# Editing a nanobody against a MoaD/ThiS family protein

The target was a MoaD/ThiS family protein from Candidatus Yanofskybacteria.

Target sequence: METEKPKDRNPSTKELEHTVTIGGKPEKVSLEPGARLSDLLKKFLKTHPGLNLAGHSILLNSRLINHHEGELKENPILVQPSTVTIAPRLSGG

Starting nanobody, numbered sequentially along the chain: QVQLVESGGGLVQAGASLRLSCAASGSISSGSNVAIGWYRQAPGKQRELVAAIDWDYGVTNYADSVKGRFTISRDRAKNMVYLQMNSLKPEDTAVYYCNFTWGYYSSDNQSWGQGTQVTVSS

Modelled complex:
Amino acid sequence: METEKPKDRNPSTKELEHTVTIGGKPEKVSLEPGARLSDLLKKFLKTHPGLNLAGHSILLNSRLINHHEGELKENPILVQPSTVTIAPRLSGG
Amino acid sequence: QVQLVESGGGLVQAGASLRLSCAASGSISSGSNVAIGWYRQAPGKQRELVAAIDWDYGVTNYADSVKGRFTISRDRAKNMVYLQMNSLKPEDTAVYYCNFTWGYYSSDNQSWGQGTQVTVSS
């Protein structure tokens, strides 16, 4: 078994499969355990380059996550499979 | 640069308790997005994260397999992280590692301890 630094991904570490939903459409995103919400969003945004989080609310397991212009002020560690919802911030009041 | 040293492992009987310690050397600044996790790896199995704590706010998270039995905590004054393991079972037998991540993206900066063996006999 080769043991490498975490940046090289230890092949003996089980990945977690998360779900990111935008516009009612779920997409699965896999990450190693211990990744933060920021890492999840970074990986998701690689396949959604036109998405700007600044205009959106972000929910983790149905709880609102605080961010300023897309920069997370709350950046939880993901220990188990999680659901992230990205929704337009516009609520109409 | 943060270095991690685990201690507190040993051989115990099922049902016993054990407390692991992870000493972090170096400075841990407020607002640095530091998180510490306890991982374990049993022979022939993948390494799994069992508990994690956010350094600044103390928010904890647990894997379902240990929830209610294990408690992660930290002492910011001493740069220590602990894993209190109660009601130990033979399936908790593993090498336990602490892991330190730093920065907004955890994949950019990580450090691992060398591990401490926990063996739970029936």

All structures and all changes in binding were computed, not measured.

## N61W/S107R/D108Q

Asn61 in CDR2 rested against target Val79. In CDR3, Ser107 grazed target Lys7 and Asp39, while Asp108 had no stable partner.

The candidate ranked far worse than the starting design, which remained the incumbent. No reliable binding pose emerged. Tryptophan may have been too bulky beside Val79, although the other edits could also have been responsible.

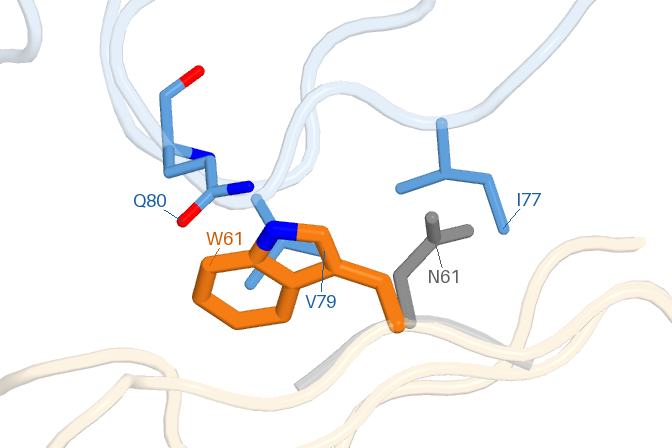
N61W overlaid on the earlier pose near Ile77, Val79 and Gln80, with the old side chain gray, the new one orange and target residues blue. Dashes in these pictures mark polar contacts in a single prediction; the description keeps to bonds found in a majority of the models.

## N33Q/G103L/Y104F

Asn33 in CDR1 hydrogen-bonded through its backbone to target Arg36, which Gly103 in CDR3 only brushed. Neighboring Tyr104 lay against target Ser38, Glu71 and Leu72, and hydrogen-bonded to Ser38, Asn75 and the Leu72 backbone.

This combination scored far below the incumbent and could not be placed with confidence. Phenylalanine lacks tyrosine's hydroxyl, and leucine restricts a backbone that glycine leaves flexible, so either might have unsettled CDR3.

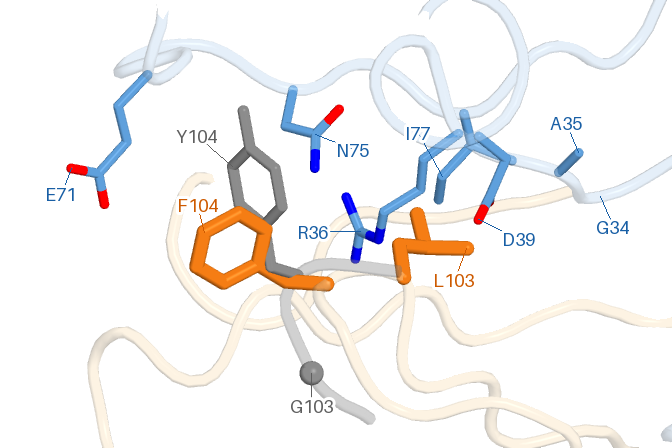
Y104F and G103L laid onto the earlier pose, near target Arg36, Glu71 and Asn75.

## N33S/A35L/D54Y

In CDR1, Asn33 bonded to target Arg36 and Ala35 sat against target Ile77. Asp54 in CDR2 formed a salt bridge with that same arginine.

Together the edits were predicted to be severely damaging, leaving no credible pose. Large side chains at binder positions 35 and 54 may have crowded the surface around Ile77.

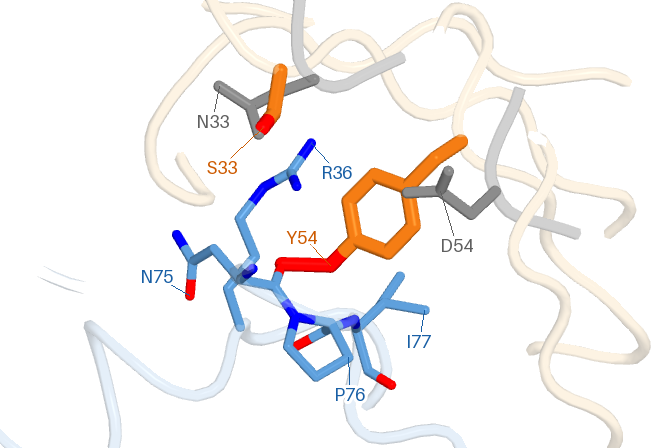
D54Y and N33S beside target Arg36, Asn75 and Ile77.

## D54E/T101D/S107K

Asp54 paired with target Arg36. In CDR3, Thr101 lay at the fringe of that arginine, and Ser107 lightly touched target Lys7 and Asp39.

The candidate ranked far lower, and its placement was uncertain. Offering acids to Arg36 and a base to Asp39 looked complementary, but charges shed water at a cost, which poorly aligned partners may not have repaid.

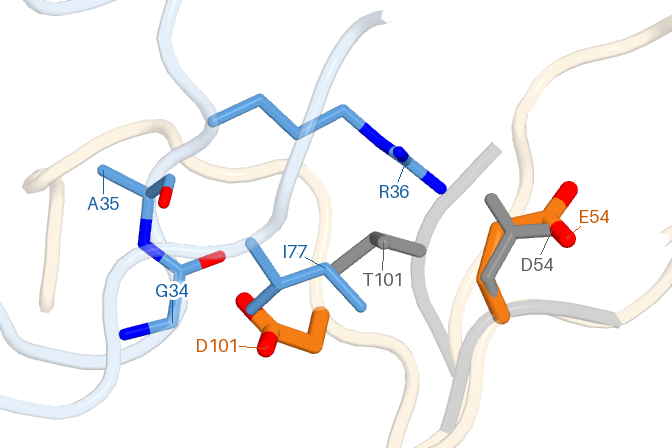
D54E and T101D superimposed on the earlier pose, near target Arg36 and Ile77.

## V34A/A35S

Both edits fell in CDR1, where the backbone of Val34 bonded to target Arg36 and Ala35 contacted target Ile77.

The pair was predicted to be tolerated, ranking about level with the incumbent, which was retained. Ala34 only skimmed Arg36, while Ser35 still met Ile77, probably because serine is also small. New hydrogen bonds from binder Arg47 and Ser107 to target Thr13 and Asp39, respectively, may have offset the lost one.

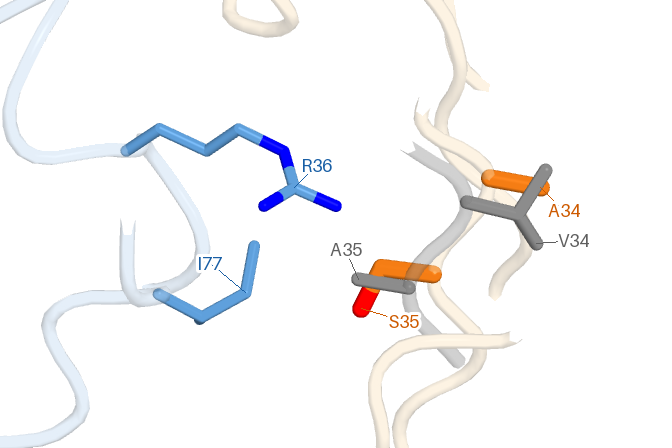
A35S and V34A next to target Arg36 and Ile77.

## A52L/D54T/Q110A

Ala52 in CDR2 touched target Ile77, and Asp54 held its salt bridge to target Arg36. Gln110 in CDR3 had no lasting contact.

The modelled interaction became much weaker, with no dependable pose. Leucine might not have fitted where alanine already reached Ile77, but its effect could not be separated from the others.

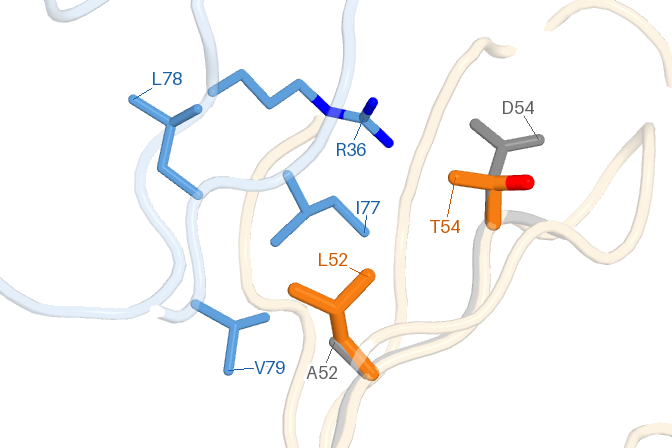
D54T and A52L overlaid on the earlier pose, near target Arg36, Ile77 and Val79.

## D54Y/Y104F/S106D

These edits replaced Asp54, the partner of target Arg36, and Tyr104, which lay against target Ser38, Glu71 and Leu72. They also replaced Ser106 in CDR3, which leaned on Arg36 and hydrogen-bonded to target Asp39.

The candidate scored far below the incumbent and had no convincing pose. Repulsion between binder Asp106 and target Asp39 was one plausible cause, and the missing hydroxyl at position 104 another.

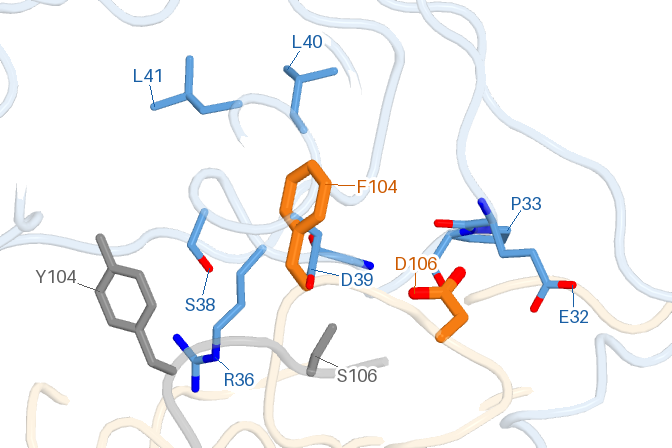
Y104F and S106D laid onto the earlier pose, around target Arg36, Ser38 and Asp39.

## N33F/V34P/D54E

All three original residues engaged target Arg36, Asn33 and Val34 through backbone hydrogen bonds and Asp54 through its charge.

This candidate ranked far better and became the incumbent. Phe33 kept the backbone bond and added packing against target Asn75. Pro34 made no persistent contact, and Glu54 merely grazed target Asn75, Pro76 and Ile77. Binder Thr101 and Gly103 now hydrogen-bonded to Arg36, and framework Arg47 gained a backbone bond to target Lys14.

The salt bridge was therefore dispensable in this setting. The ring may have supplied useful surface while proline stiffened CDR1, though neither was tested alone.

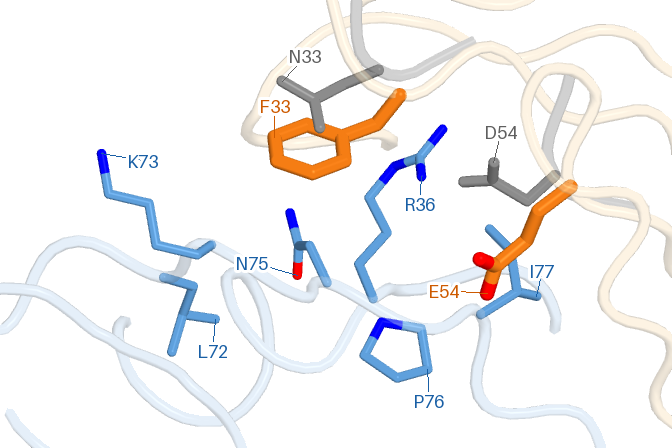
N33F and D54E near target Arg36, Asn75, Pro76 and Ile77.

## A35F/T101D/S107K

In the new incumbent, Ala35 contacted target Ile77, Thr101 hydrogen-bonded to target Arg36, and Ser107 brushed target Asp39.

The result ranked far lower, without a trustworthy pose. Phenylalanine may have overfilled the space beside Ile77. However, T101D/S107K had also appeared in an earlier unfavorable candidate, so those charges were suspect too.

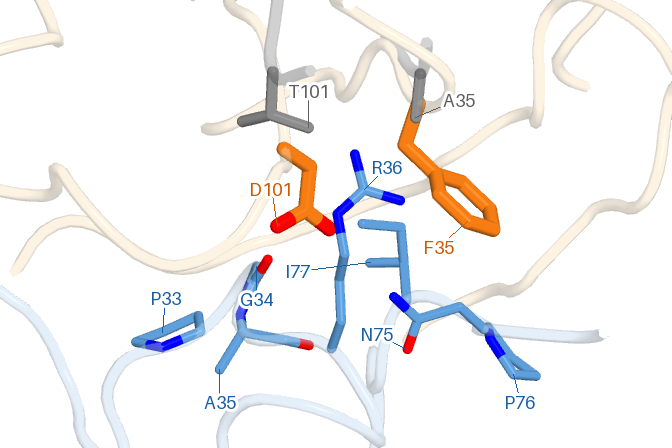
A35F and T101D superimposed on the earlier pose, near target Arg36 and Ile77.

## F33G/A35E

Phe33 bonded through its backbone to target Arg36 and rested on target Asn75, while Ala35 met target Ile77.

These edits were predicted to be highly damaging, and no clear pose was found. Glycine removed the ring and probably loosened CDR1, while glutamate likely pushed a charge against a hydrophobic side chain.

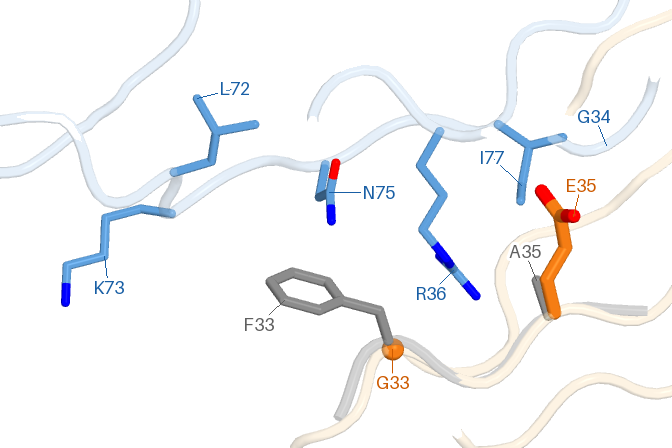
F33G and A35E overlaid on the earlier pose, near target Arg36, Asn75 and Ile77.

## F33L/Y104R/S107T

Phe33 contacted target Arg36 and Asn75, Tyr104 engaged target Ser38, Leu72 and Asn75, and Ser107 skimmed target Asp39.

The candidate ranked far worse, and its position on the target was unresolved. Two aromatic rings had gone at once, and neither branched leucine nor flexible, charged arginine was likely to reproduce their flat packing surfaces.

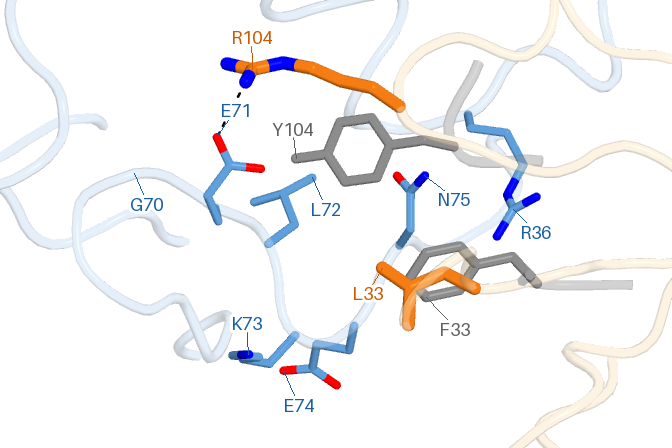
Y104R and F33L beside target Arg36, Leu72 and Asn75.

## W102S/Q110N

Both positions lay in CDR3. Trp102 made only glancing contact with target Arg36, and Gln110 had no regular partner.

The pair scored above the incumbent and was carried forward. Ser102 still only grazed Arg36, and Asn110 remained unengaged. Binder Gly103 lost its bond to Arg36, and Ser106 lost contacts with target Gly34 and Arg36. The contacts did not explain the improvement.

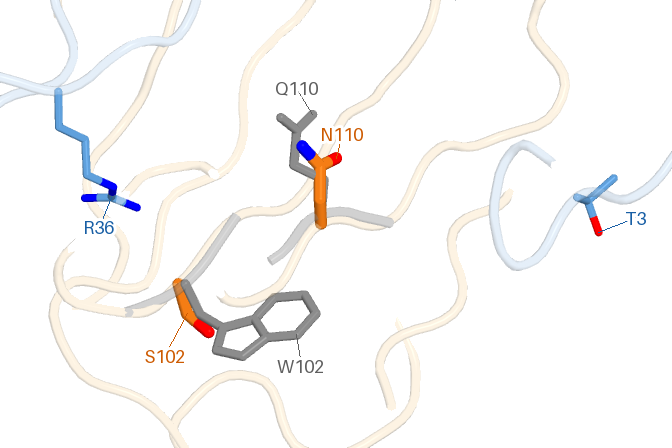
W102S and Q110N, shown with target Thr3 and Arg36.

## F33N/E54D/N110Q

These edits restored three starting residues. Phe33 had been bonding to target Arg36 and packing against target Lys73 and Asn75. Glu54 brushed target Pro76 and Ile77, and Asn110 had no steady partner.

The modelled interaction got much weaker. Asn33 retained the backbone bond but lost the packing. Asp54 did not recover its salt bridge, and Gln110 stayed unengaged. Losing the ring was the most visible explanation, though it was not isolated.

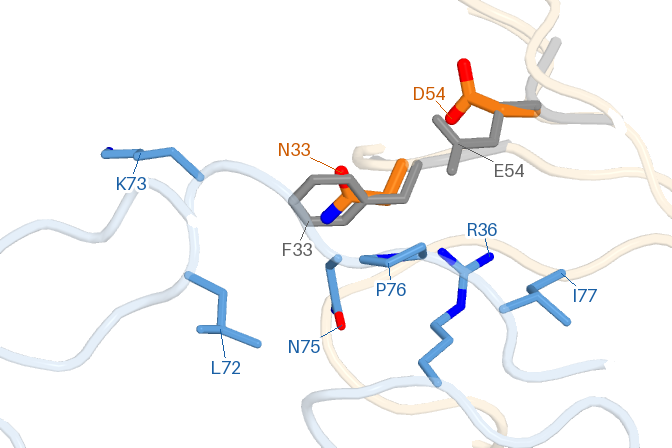
F33N and E54D near target Arg36, Lys73 and Asn75.

## I28L/S107Y/N109Y

Ile28 in CDR1, like Ser107 and Asn109 in CDR3, had no consistent contact with the target in the incumbent.

The candidate ranked higher and took over as incumbent. Tyr107 hydrogen-bonded to target Lys42, whereas Leu28 and Tyr109 found no stable partners. Binder Phe33 extended its packing to target Glu74, and Gly103 regained its bond to target Arg36, although binder Tyr39, Arg47 and Thr101 lost hydrogen bonds. Tyrosine's reach to the helix carrying Lys42 may have helped, but indirect effects of the other edits remained possible.

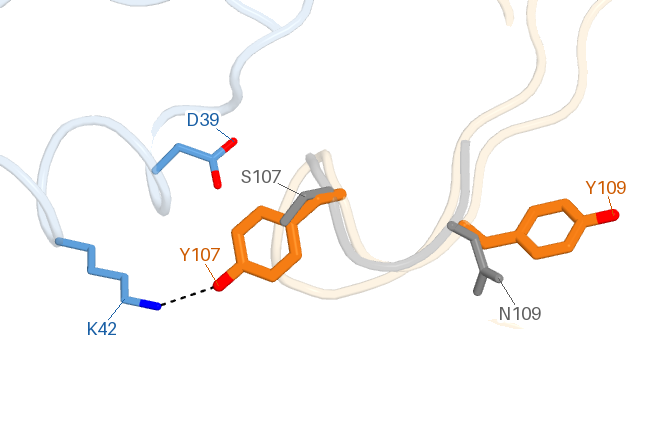
S107Y and N109Y, shown with target Asp39 and Lys42.

## Y104F/S106V

Tyr104 packed against target Ser38 and Leu72, bonding to Ser38, Asn75 and the Leu72 backbone. Ser106 bonded to target Asp39 through both backbone and side chain.

Removing both hydroxyls was predicted to be very damaging. Phe104 kept its backbone bonds but lost its packing and the bond to Leu72. Val106 touched target Ala35 and Asp39, with only its backbone bond surviving. Binder Tyr107 switched from target Lys42 to Glu32, and Gly103 released target Arg36. The hydroxyls probably helped hold CDR3 in place.

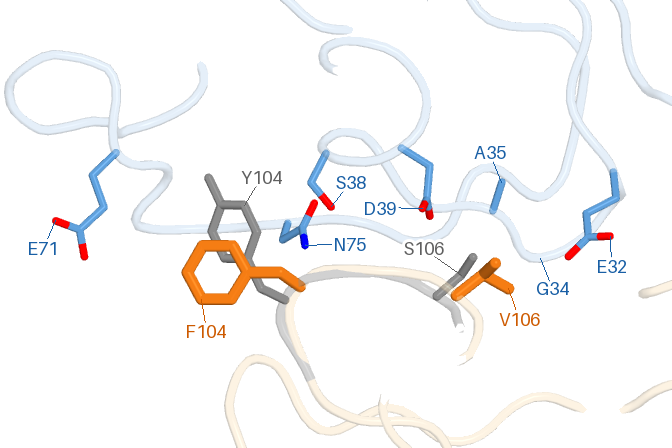
Y104F and S106V among target Ala35, Ser38, Asp39 and Asn75.

## F33N/Y107P/Y109G

Phe33 covered target Lys73, Glu74 and Asn75 while bonding to target Arg36. Tyr107 bonded to target Lys42, and Tyr109 had no fixed partner.

The candidate scored far below the incumbent. Its pose shifted, Asn33 kept only the Arg36 bond, and neither Pro107 nor Gly109 engaged the target. Binder Gly103 and Tyr104 lost bonds to target Arg36 and Ser38, respectively. New hydrogen bonds elsewhere apparently could not replace the lost contacts.

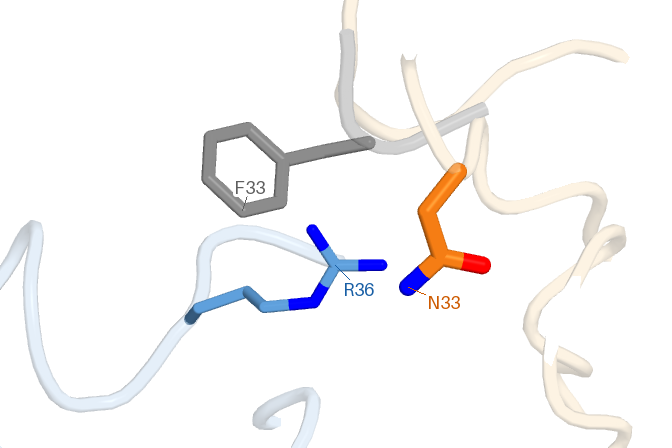
F33N near target Arg36, with the old binder laid onto the new pose.

## F33Q/Y104E

Phe33 lay along target Lys73 to Asn75 and bonded to target Arg36, while Tyr104 engaged target Ser38, Leu72 and Asn75.

This pair ranked far worse, leaving the incumbent in place. The pose moved, and Gln33 bonded to Arg36 and Asn75 without the former packing. Glu104 only brushed target Asp39 and Lys42, and binder Tyr105 slipped off Ser38. Flexible polar side chains seemed poor substitutes for the rings.

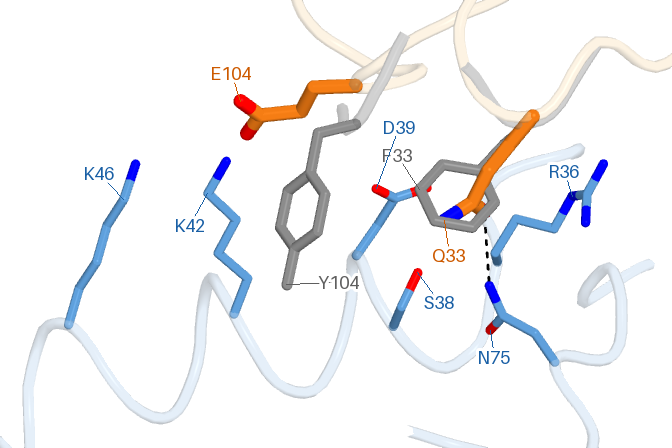
F33Q and Y104E near target Arg36, Asp39, Lys42 and Asn75, with the old binder laid onto the new pose.

## The final design

The best design carried I28L/N33F/V34P/D54E/W102S/S107Y/N109Y/Q110N. It ranked far better than the start and had a confidently predicted interface.

Final sequence: QVQLVESGGGLVQAGASLRLSCAASGSLSSGSFPAIGWYRQAPGKQRELVAAIEWDYGVTNYADSVKGRFTISRDRAKNMVYLQMNSLKPEDTAVYYCNFTSGYYSYDYNSWGQGTQVTVSS

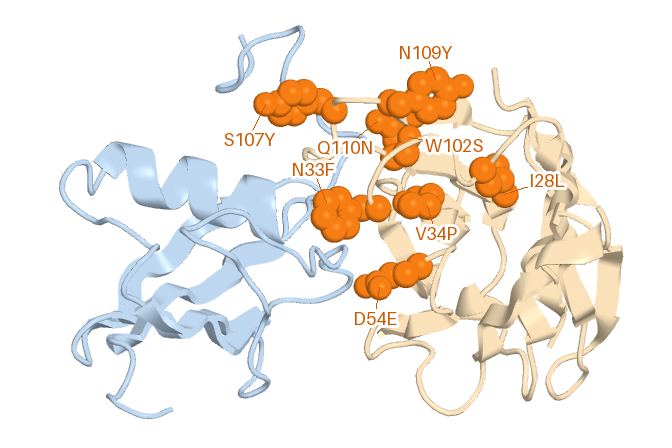
The final complex, with the target pale blue, the binder pale orange and side chains differing from the start as orange spheres.

## What this target wants from a binder

The predictions favored phenylalanine at binder position 33, lying along target Lys73 to Asn75, with backbone bonds from positions 33 and 103 holding target Arg36. In CDR3, they favored Tyr104 against target Leu72, Ser106 bonding to target Asp39, and Tyr107 reaching target Lys42. Binder Tyr105 packed on the target helix, and framework Gln46 and Leu49 met target Pro11 to Lys14 and Val79, respectively, though none of these three was varied.

Beside target Ile77, the predictions favored a small residue at position 35, either alanine or serine. They disfavored candidates that replaced Phe33, Tyr104 or Ser106, added bulk at positions 35, 52 or 61, or introduced charges at 101, 106 or 107. Because edits always came in groups, these single-position preferences remained inferences.